# Reshaping a nanobody against a bacterial DUF493 protein

The target is a bacterial DUF493 domain-containing protein.

Target sequence: MSGKKEEYFEGLRKKLTEEGGFPKVYLYKFIVPSDNKSLALVESLFGDEAQVSIRTSKTGKYISVSAKEVMLSVDNIIKRYEDALNIEGCVAL

Starting nanobody, numbered sequentially along the chain: QLQLVESGGGLVQAGGSLRLSCTASGSASNMGWFRQGPGKEREFVASIRVSSGRTYYVDSVKGRFTISRDNAKNTLYLQMNSLKSEDTAVYYCAAFRAGRPPGNEHWGKGTRVTVSS

Backbone model:
């Protein structure tokens, strides 16, 4: 794992730890290409109880996926972002 | 090779209903409907995760469209109620097989829906 990626997640971990308040509802926002594969991969990141809202970009080329989910720990959130970064074309906001 | 064949499109007046069907030649982990209106890019409409039955909809069709699947027939449906002129489009069935490695995305040839005012 590159040192720059590790530094990024260490920074995120520190911020989330200082915020605290677990378990808590966390809001994710992901943008993916407008196709069934990309949507399926992003949907698979979330548990069945997550509240998911899907909007199409003005051009139709991208899907905005917003998800609210109860997260138990900082590590669970970091893992979610790590998994999202492995999805081709996925951008986390 | 997964093949998808849509049917059920046609001409309908605003406020009316249509049911689209998509028969798949094999199994898929995720299936969905996309549409391309005149002069627009293809956009997401609805999808279903086959294993759980969980459904997702673009906000503009929530409450009017219902996606469903007949597991035994490998057939995906889209019930479209309270149709509006903005729903006029070619509707495409899409399917994806999850796995290692992930499979390719598959598309049907589309079925045309025209909503007259």
């Amino acid at each position: 794992m590159s040192g720059k990626k590790e530094e990024y997640f260490e920074g995120l971990r520190k911020k989330l730890t200082e915020e605290g308040g677990f378990p808590k509802v966390y809001l994710y926002k992901f943008i993916v290409p407008s196709d069934n594969k990309s949507l399926a991969l992003v949907e698979s990141l979330f548990g069945d109880e997550a509240q998911v809202s899907i909007r199409t970009s003005k051009t139709g080329k991208y899907i905005s996926v917003s998800a609210k989910e109860v997260m138990l720990s900082v590590d669970n959130i970091i893992k979610r972002y790590e998994d999202a970064l492995n999805i081709e074309g996925c951008v986390a906001l | 090779q997964l093949q998808l064949v849509e049917s059920g499109g046609g001409l309908v007046q605003a406020g009316g209903s249509l049911r689209l069907s998509c028969t798949a030649s094999g199994s898929a982990s995720n299936m969905g409907w996309f549409r391309q209106g005149p002069g627009k890019e293809r956009e997401f409409v609805a999808s279903i995760r086959v294993s759980s039955g969980r459904t997702y909809y673009v906000d503009s069709v929530k409450g009017r469209f219902t996606i469903s699947r007949d597991n035994a027939k490998n057939t995906l449906y889209l019930q479209m109620n309270s149709l509006k002129s903005e729903d006029t489009a070619v509707y495409y069935c899409a399917a994806f097989r999850a796995g290692r490695p992930p499979g390719n995305e598959h598309w049907g040839k589309g079925t045309r829906v025209t909503v007259s005012s």

All structures here are computed rather than measured, as is every verdict on whether a replacement strengthens, weakens or maintains binding.

## Step 1: G99R, P102D and E105L

What do G99R, P102D and E105L do in the binder's third variable loop, CDR3?

Prediction: The calculation disfavors them, and the starting design remains the baseline. Binder G99 and P102 contribute little contact, but E105 hydrogen-bonds to the backbone of target N36 and K37. A leucine side chain cannot do this, which may explain the result, although the variant has no reliable pose.

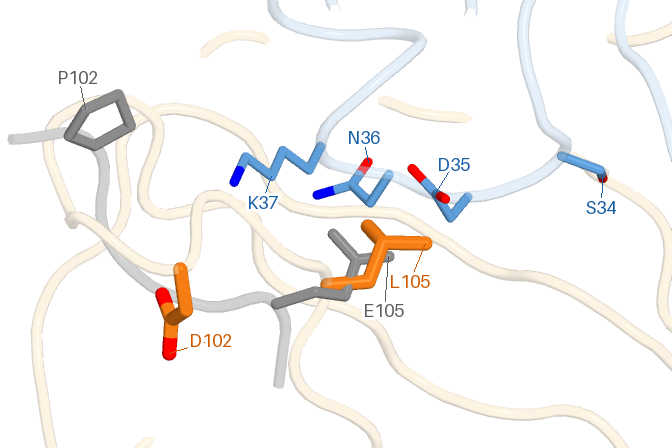
E105L and P102D laid onto the baseline pose near target D35, N36 and K37, with old side chains gray, new ones orange and target residues blue. Here and below, any dashes link polar atoms that lie close in one sampled model; the text counts only contacts that most of the models share.

## Step 2: R49D and F96R

How does the binder fare with R49D in CDR2 and F96R in CDR3?

Prediction: The pair is strongly disfavored. Binder R49 forms a salt bridge with target D48, while F96 rests against target K37 and A40. No dependable complex emerges, plausibly because each replacement brings like charges together.

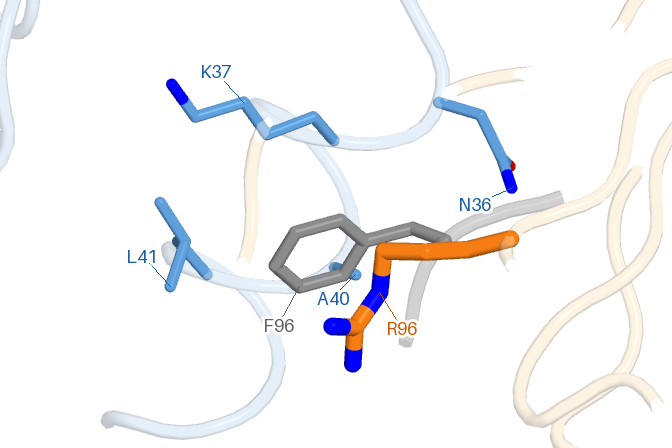
F96R beside target N36, K37, A40 and L41.

## Step 3: M31S and Y56K

What follows from M31S in CDR1 and Y56K at the end of CDR2?

Prediction: The calculation weighs heavily against them. Binder M31 only grazes target N36, whereas Y56 lies against target E43, V52 and I54. Lysine probably covers this partly hydrophobic patch less well than a ring, but its placement is uncertain.

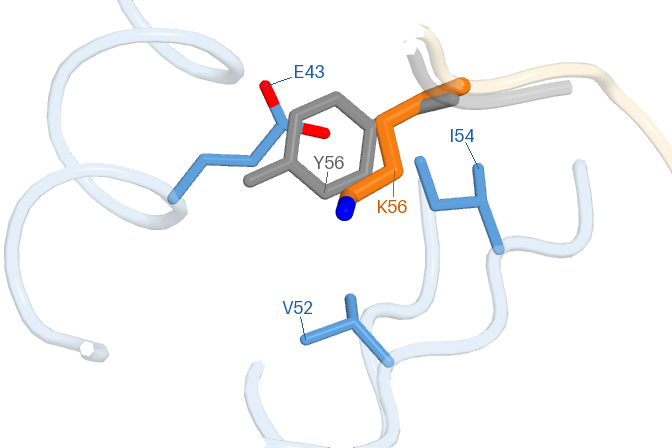
Y56K with target E43, V52 and I54.

## Step 4: S29Y, N30F and R100S

What happens with S29Y and N30F in CDR1, plus R100S in CDR3?

Prediction: This combination is favored and becomes the baseline. Binder Y29 reaches target A40, where serine had no stable contact. N30 touched target A40 and made a backbone hydrogen bond to N36; F30 instead packs along the target helix at L39, A40 and E43. Position 100 has no lasting contact either way.

Binder R49 gains a salt bridge to target E43, while binder D59 and E105 each lose a hydrogen bond. Aromatic coverage of the helix may outweigh those losses, though no single replacement can take the credit.

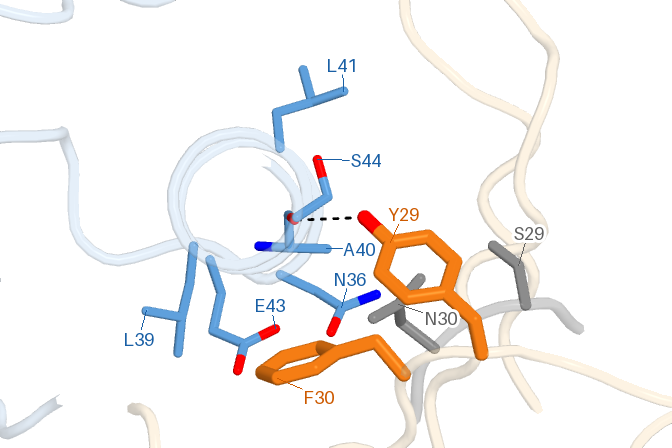
N30F and S29Y with target N36, L39, A40 and E43.

## Step 5: S51T and R54F

How do S51T and R54F, both in CDR2, compare with the baseline?

Prediction: They are strongly disfavored. Binder S51 hydrogen-bonds to target D48. Binder R54 forms a salt bridge with target E43, touches V52 and hydrogen-bonds to the backbone of G47, D48 and A50. Phenylalanine offers neither charge nor hydrogen-bond donors, a likely reason that no convincing pose appears.

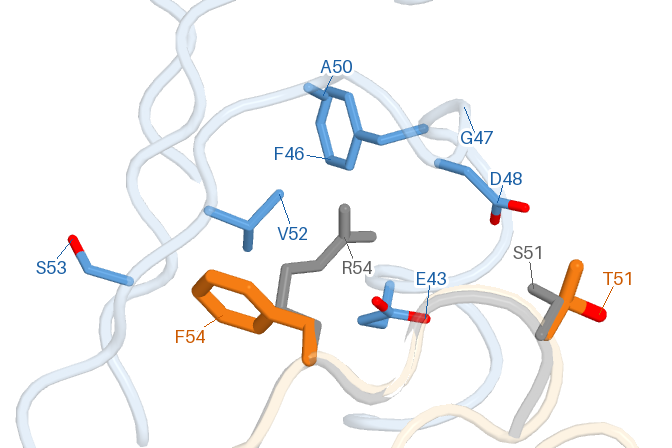
R54F and S51T laid onto the baseline pose near target E43, G47, D48 and A50.

## Step 6: S51W and R54L

What about S51W and R54L at the same positions?

Prediction: The baseline is favored by a wide margin. Leucine cannot reproduce the polar bonds of binder R54, and tryptophan may crowd target D48, the small serine's partner. Both are inferences, as the variant cannot be placed reliably.

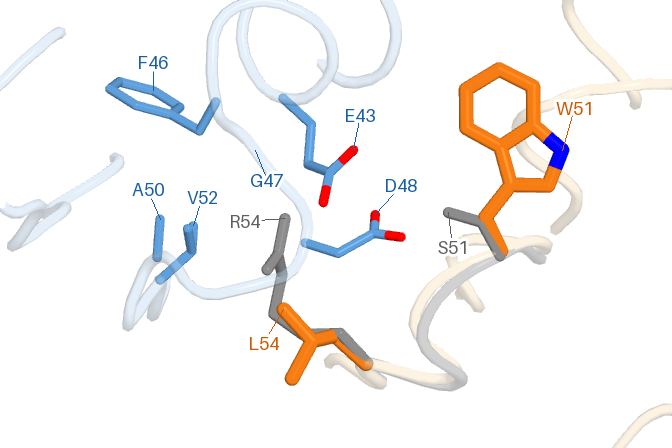
R54L and S51W laid onto the baseline pose near target E43, D48 and V52.

## Step 7: R49K, S52R and P102L

What is the effect of R49K and S52R in CDR2, with P102L in CDR3?

Prediction: The calculation strongly disfavors the trio. Binder R49 forms salt bridges with target E43 and D48 and bonds to the backbone of E43 and F46. Binder S52 touches target D48, while P102 has no stable partner. The new pose is unresolved, but lysine may lack arginine's spread of donors, and R52 may be too bulky.

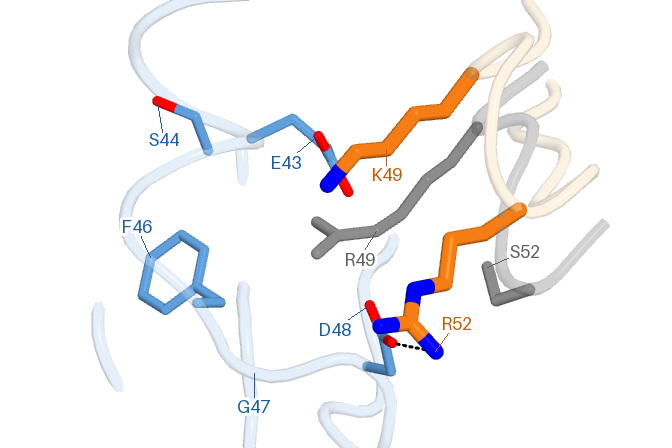
R49K and S52R beside target E43, F46 and D48.

## Step 8: R49H, S51R and S52H

How does CDR2 respond to R49H, S51R and S52H?

Prediction: This set is heavily disfavored. All three original binder residues contact target D48. Histidine is shorter than arginine and usually neutral, so it probably loses the salt bridges at 49. An arginine at 51 does not appear to compensate, and no trustworthy pose results.

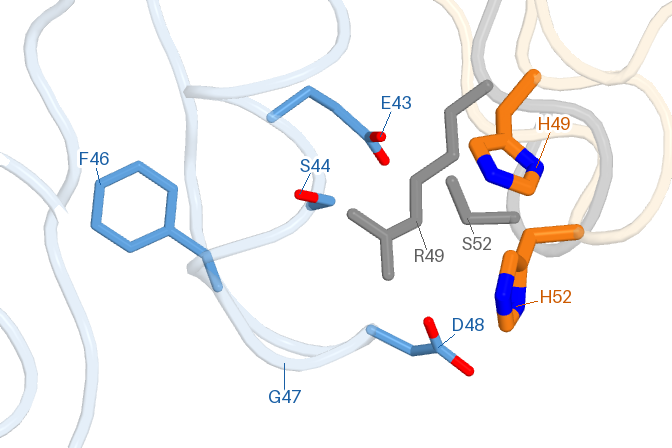
R49H and S52H with target E43, F46 and D48.

## Step 9: F30Q and G99L

What comes of F30Q in CDR1 and G99L in CDR3?

Prediction: Together they are strongly disfavored. Binder Q30 touches target N36 and A40, giving up the ring's contacts with L39 and E43. Binder L99 gains packing on target A40 and L41, but R49 loses its bonds to the backbone of target E43 and F46. The added contacts seem a poor trade for those lost.

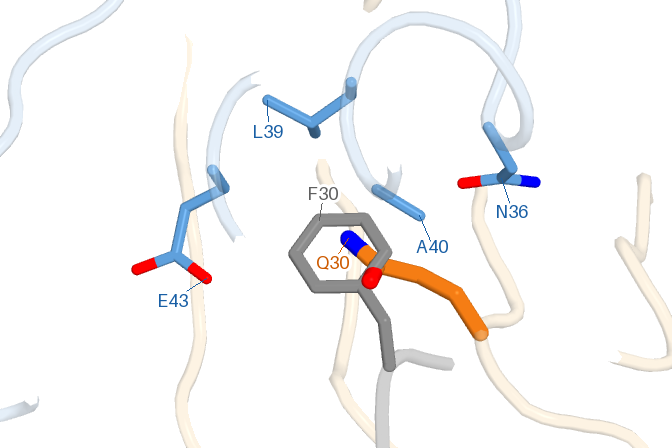
F30Q near target N36, L39, A40 and E43.

## Step 10: Y29D, N104R and E105L

Where do Y29D in CDR1 and N104R and E105L in CDR3 leave the design?

Prediction: The calculation greatly favors the baseline. Binder Y29 lies on target A40 and E105 on target K37, while N104 makes no consistent contact. Losing the ring and the acid beside a lysine could both hurt, but no clear pose is available to check.

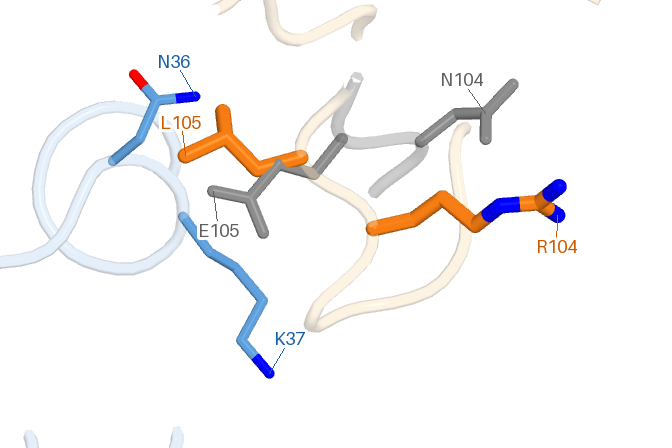
E105L and N104R laid onto the baseline pose beside target N36 and K37.

## Step 11: R54K and P102D

What if R54K in CDR2 accompanies P102D in CDR3?

Prediction: The variant is strongly disfavored. Binder K54 still bonds to the backbone of target D48 and A50, but loses the G47 bond, the E43 salt bridge and the V52 contact. Binder R49 also loses its bridge to target E43, and position 102 stays without a stable partner. Positive charge alone appears insufficient at 54.

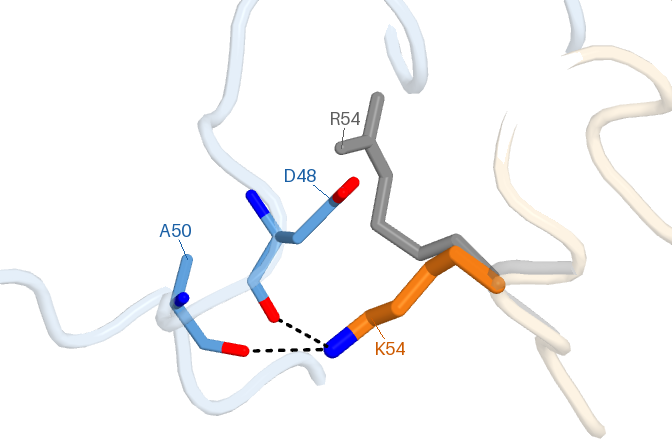
R54K near target D48 and A50, with the old binder laid onto the new pose.

## Step 12: R54W and P102W

How do two tryptophans, R54W and P102W, fare?

Prediction: They are disfavored by a large margin. Binder P102 has no lasting contact to lose. At 54, tryptophan's single donor is unlikely to replace arginine's bonds to target G47, D48 and A50, although the new arrangement is uncertain.

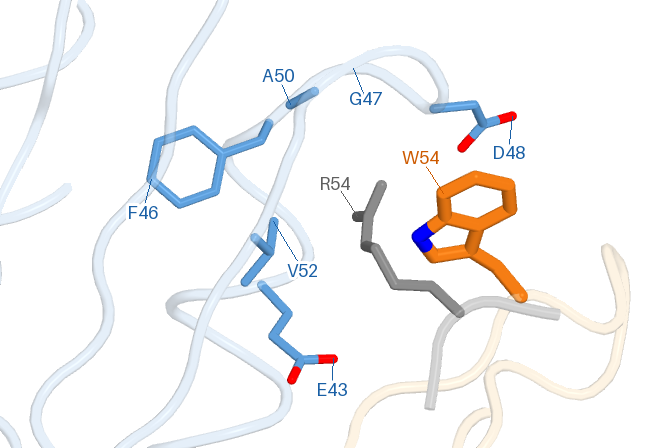
R54W with target E43, G47, D48 and A50.

## Step 13: S51N, R54I and A95N

What results from S51N and R54I, with A95N at the base of CDR3?

Prediction: The calculation strongly disfavors these replacements. Binder A95 only brushes target N36. Asparagine might preserve the bond from binder S51 to target D48, but isoleucine cannot supply the polar network of R54, which may be why no credible pose is found.

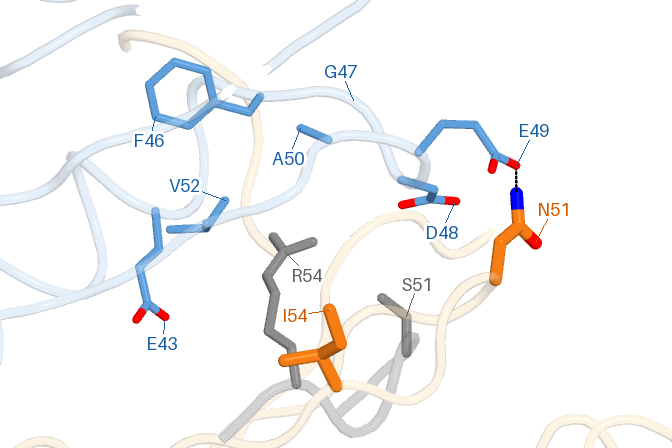
R54I and S51N near target E43, G47, D48 and A50.

## Step 14: S47Y and A98G

What do S47Y, at the start of CDR2, and A98G in CDR3 bring?

Prediction: The calculation favors the pair, which joins the baseline. Binder S47 scarcely reaches target L39, whereas Y47 packs against L39 and A40 and hydrogen-bonds to both the side chain and backbone of target N36. Binder F30 shifts from target L39 to S44, and binder D59 gains a salt bridge with target R55.

Tyrosine seems to fill space beside the helix while anchoring its hydroxyl. Position 98 has no stable contact before or after, but an effect of glycine on loop shape cannot be excluded.

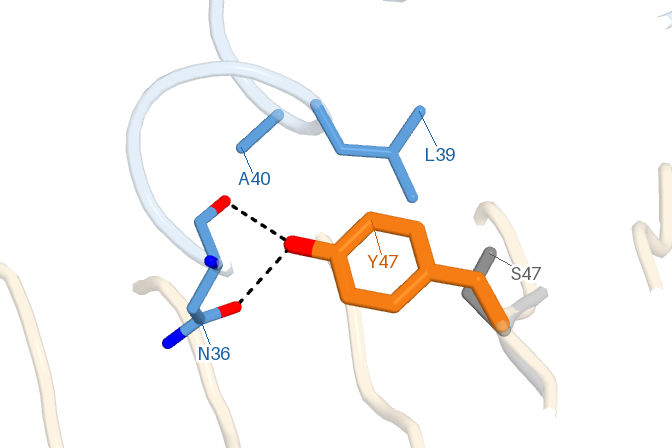
S47Y beside target N36, L39 and A40.

## Step 15: R54Y and H106L

How does this baseline take R54Y, with H106L at the end of CDR3?

Prediction: The result is heavily disfavored. Binder H106 makes only glancing contact with target N36, so the likelier cost is losing R54's salt bridge to target E43 and its bonds to the nearby loop. The variant's pose remains unsettled.

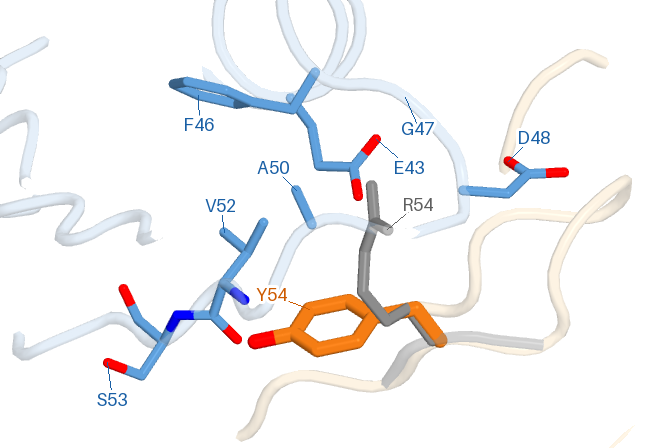
R54Y laid onto the baseline pose near target E43, G47, D48 and A50.

## Step 16: F30R and R54Y

What changes when R54Y is paired with F30R in CDR1?

Prediction: This pairing is strongly disfavored too. Binder R30 forms a salt bridge with target E43 but gives up packing on A40 and S44. Binder Y54 merely grazes target A50, and binder Y47 and E105 each lose a hydrogen bond to target N36. Reaching target E43 from another position apparently cannot offset these losses.

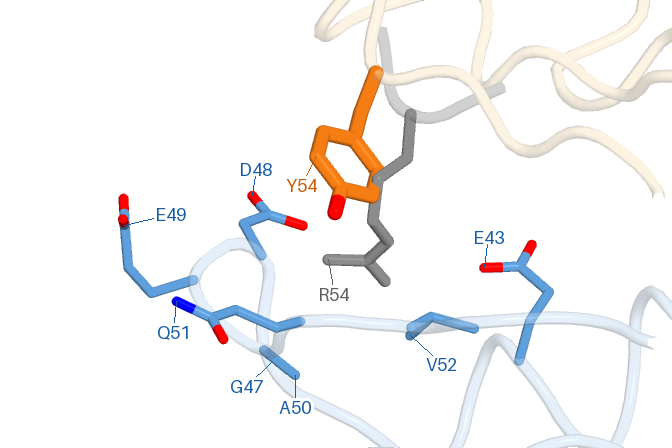
R54Y with target E43, D48, A50 and V52.

## Step 17: R54T and A95Q

What is the verdict on R54T in CDR2 and A95Q at the base of CDR3?

Prediction: The calculation comes down strongly against them. Threonine is neutral and probably too short to span target E43 and the loop as R54 does. Binder A95 bonds to target N36 through its backbone, which a larger side chain might displace, though no reliable pose shows this.

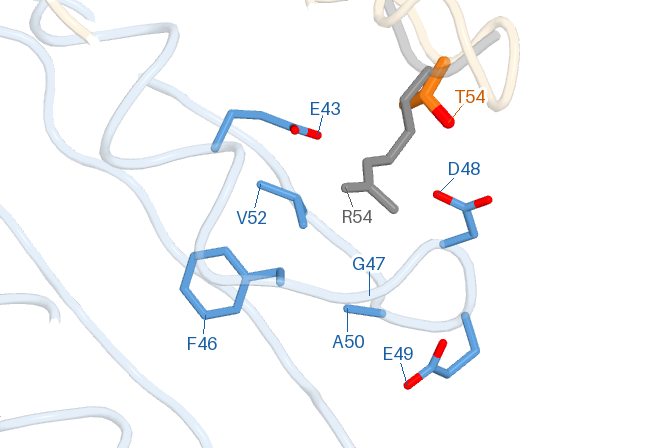
R54T laid onto the baseline pose near target E43, G47, D48 and A50.

## The resulting design

The best design comes from step 14 and carries S29Y, N30F, S47Y, A98G and R100S. The calculation favors it greatly over the start, with moderate confidence in the predicted interface.

Final sequence: QLQLVESGGGLVQAGGSLRLSCTASGSAYFMGWFRQGPGKEREFVAYIRVSSGRTYYVDSVKGRFTISRDNAKNTLYLQMNSLKSEDTAVYYCAAFRGGSPPGNEHWGKGTRVTVSS

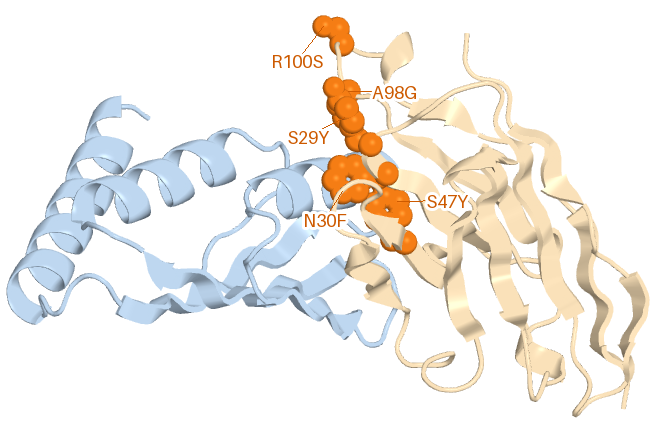
The whole final complex, with the target pale blue, the binder pale orange and side chains that differ from the start as orange spheres.

## What does this target want from a binder?

The predictions favor arginines at binder positions 49 and 54, where their branched, charged ends engage target E43, D48 and the backbone of the F46–A50 loop. Every variant replacing either is strongly disfavored, even with lysine, although each also carries other replacements.

They also favor aromatic residues along the target helix. Binder F30, Y47 and F96 surround target A40, with Y47 also bonding to N36. Binder F44 and Y56 cover the neighboring strand around target I54, while the binder's acidic D59 and E105 meet target R55 and N36–K37, respectively.

The predictions argue against acids facing target D48, bases facing target K37, and trading interface rings for flexible polar chains. The favored combinations add aromatic packing where small side chains border the helix, while leaving both arginines in place.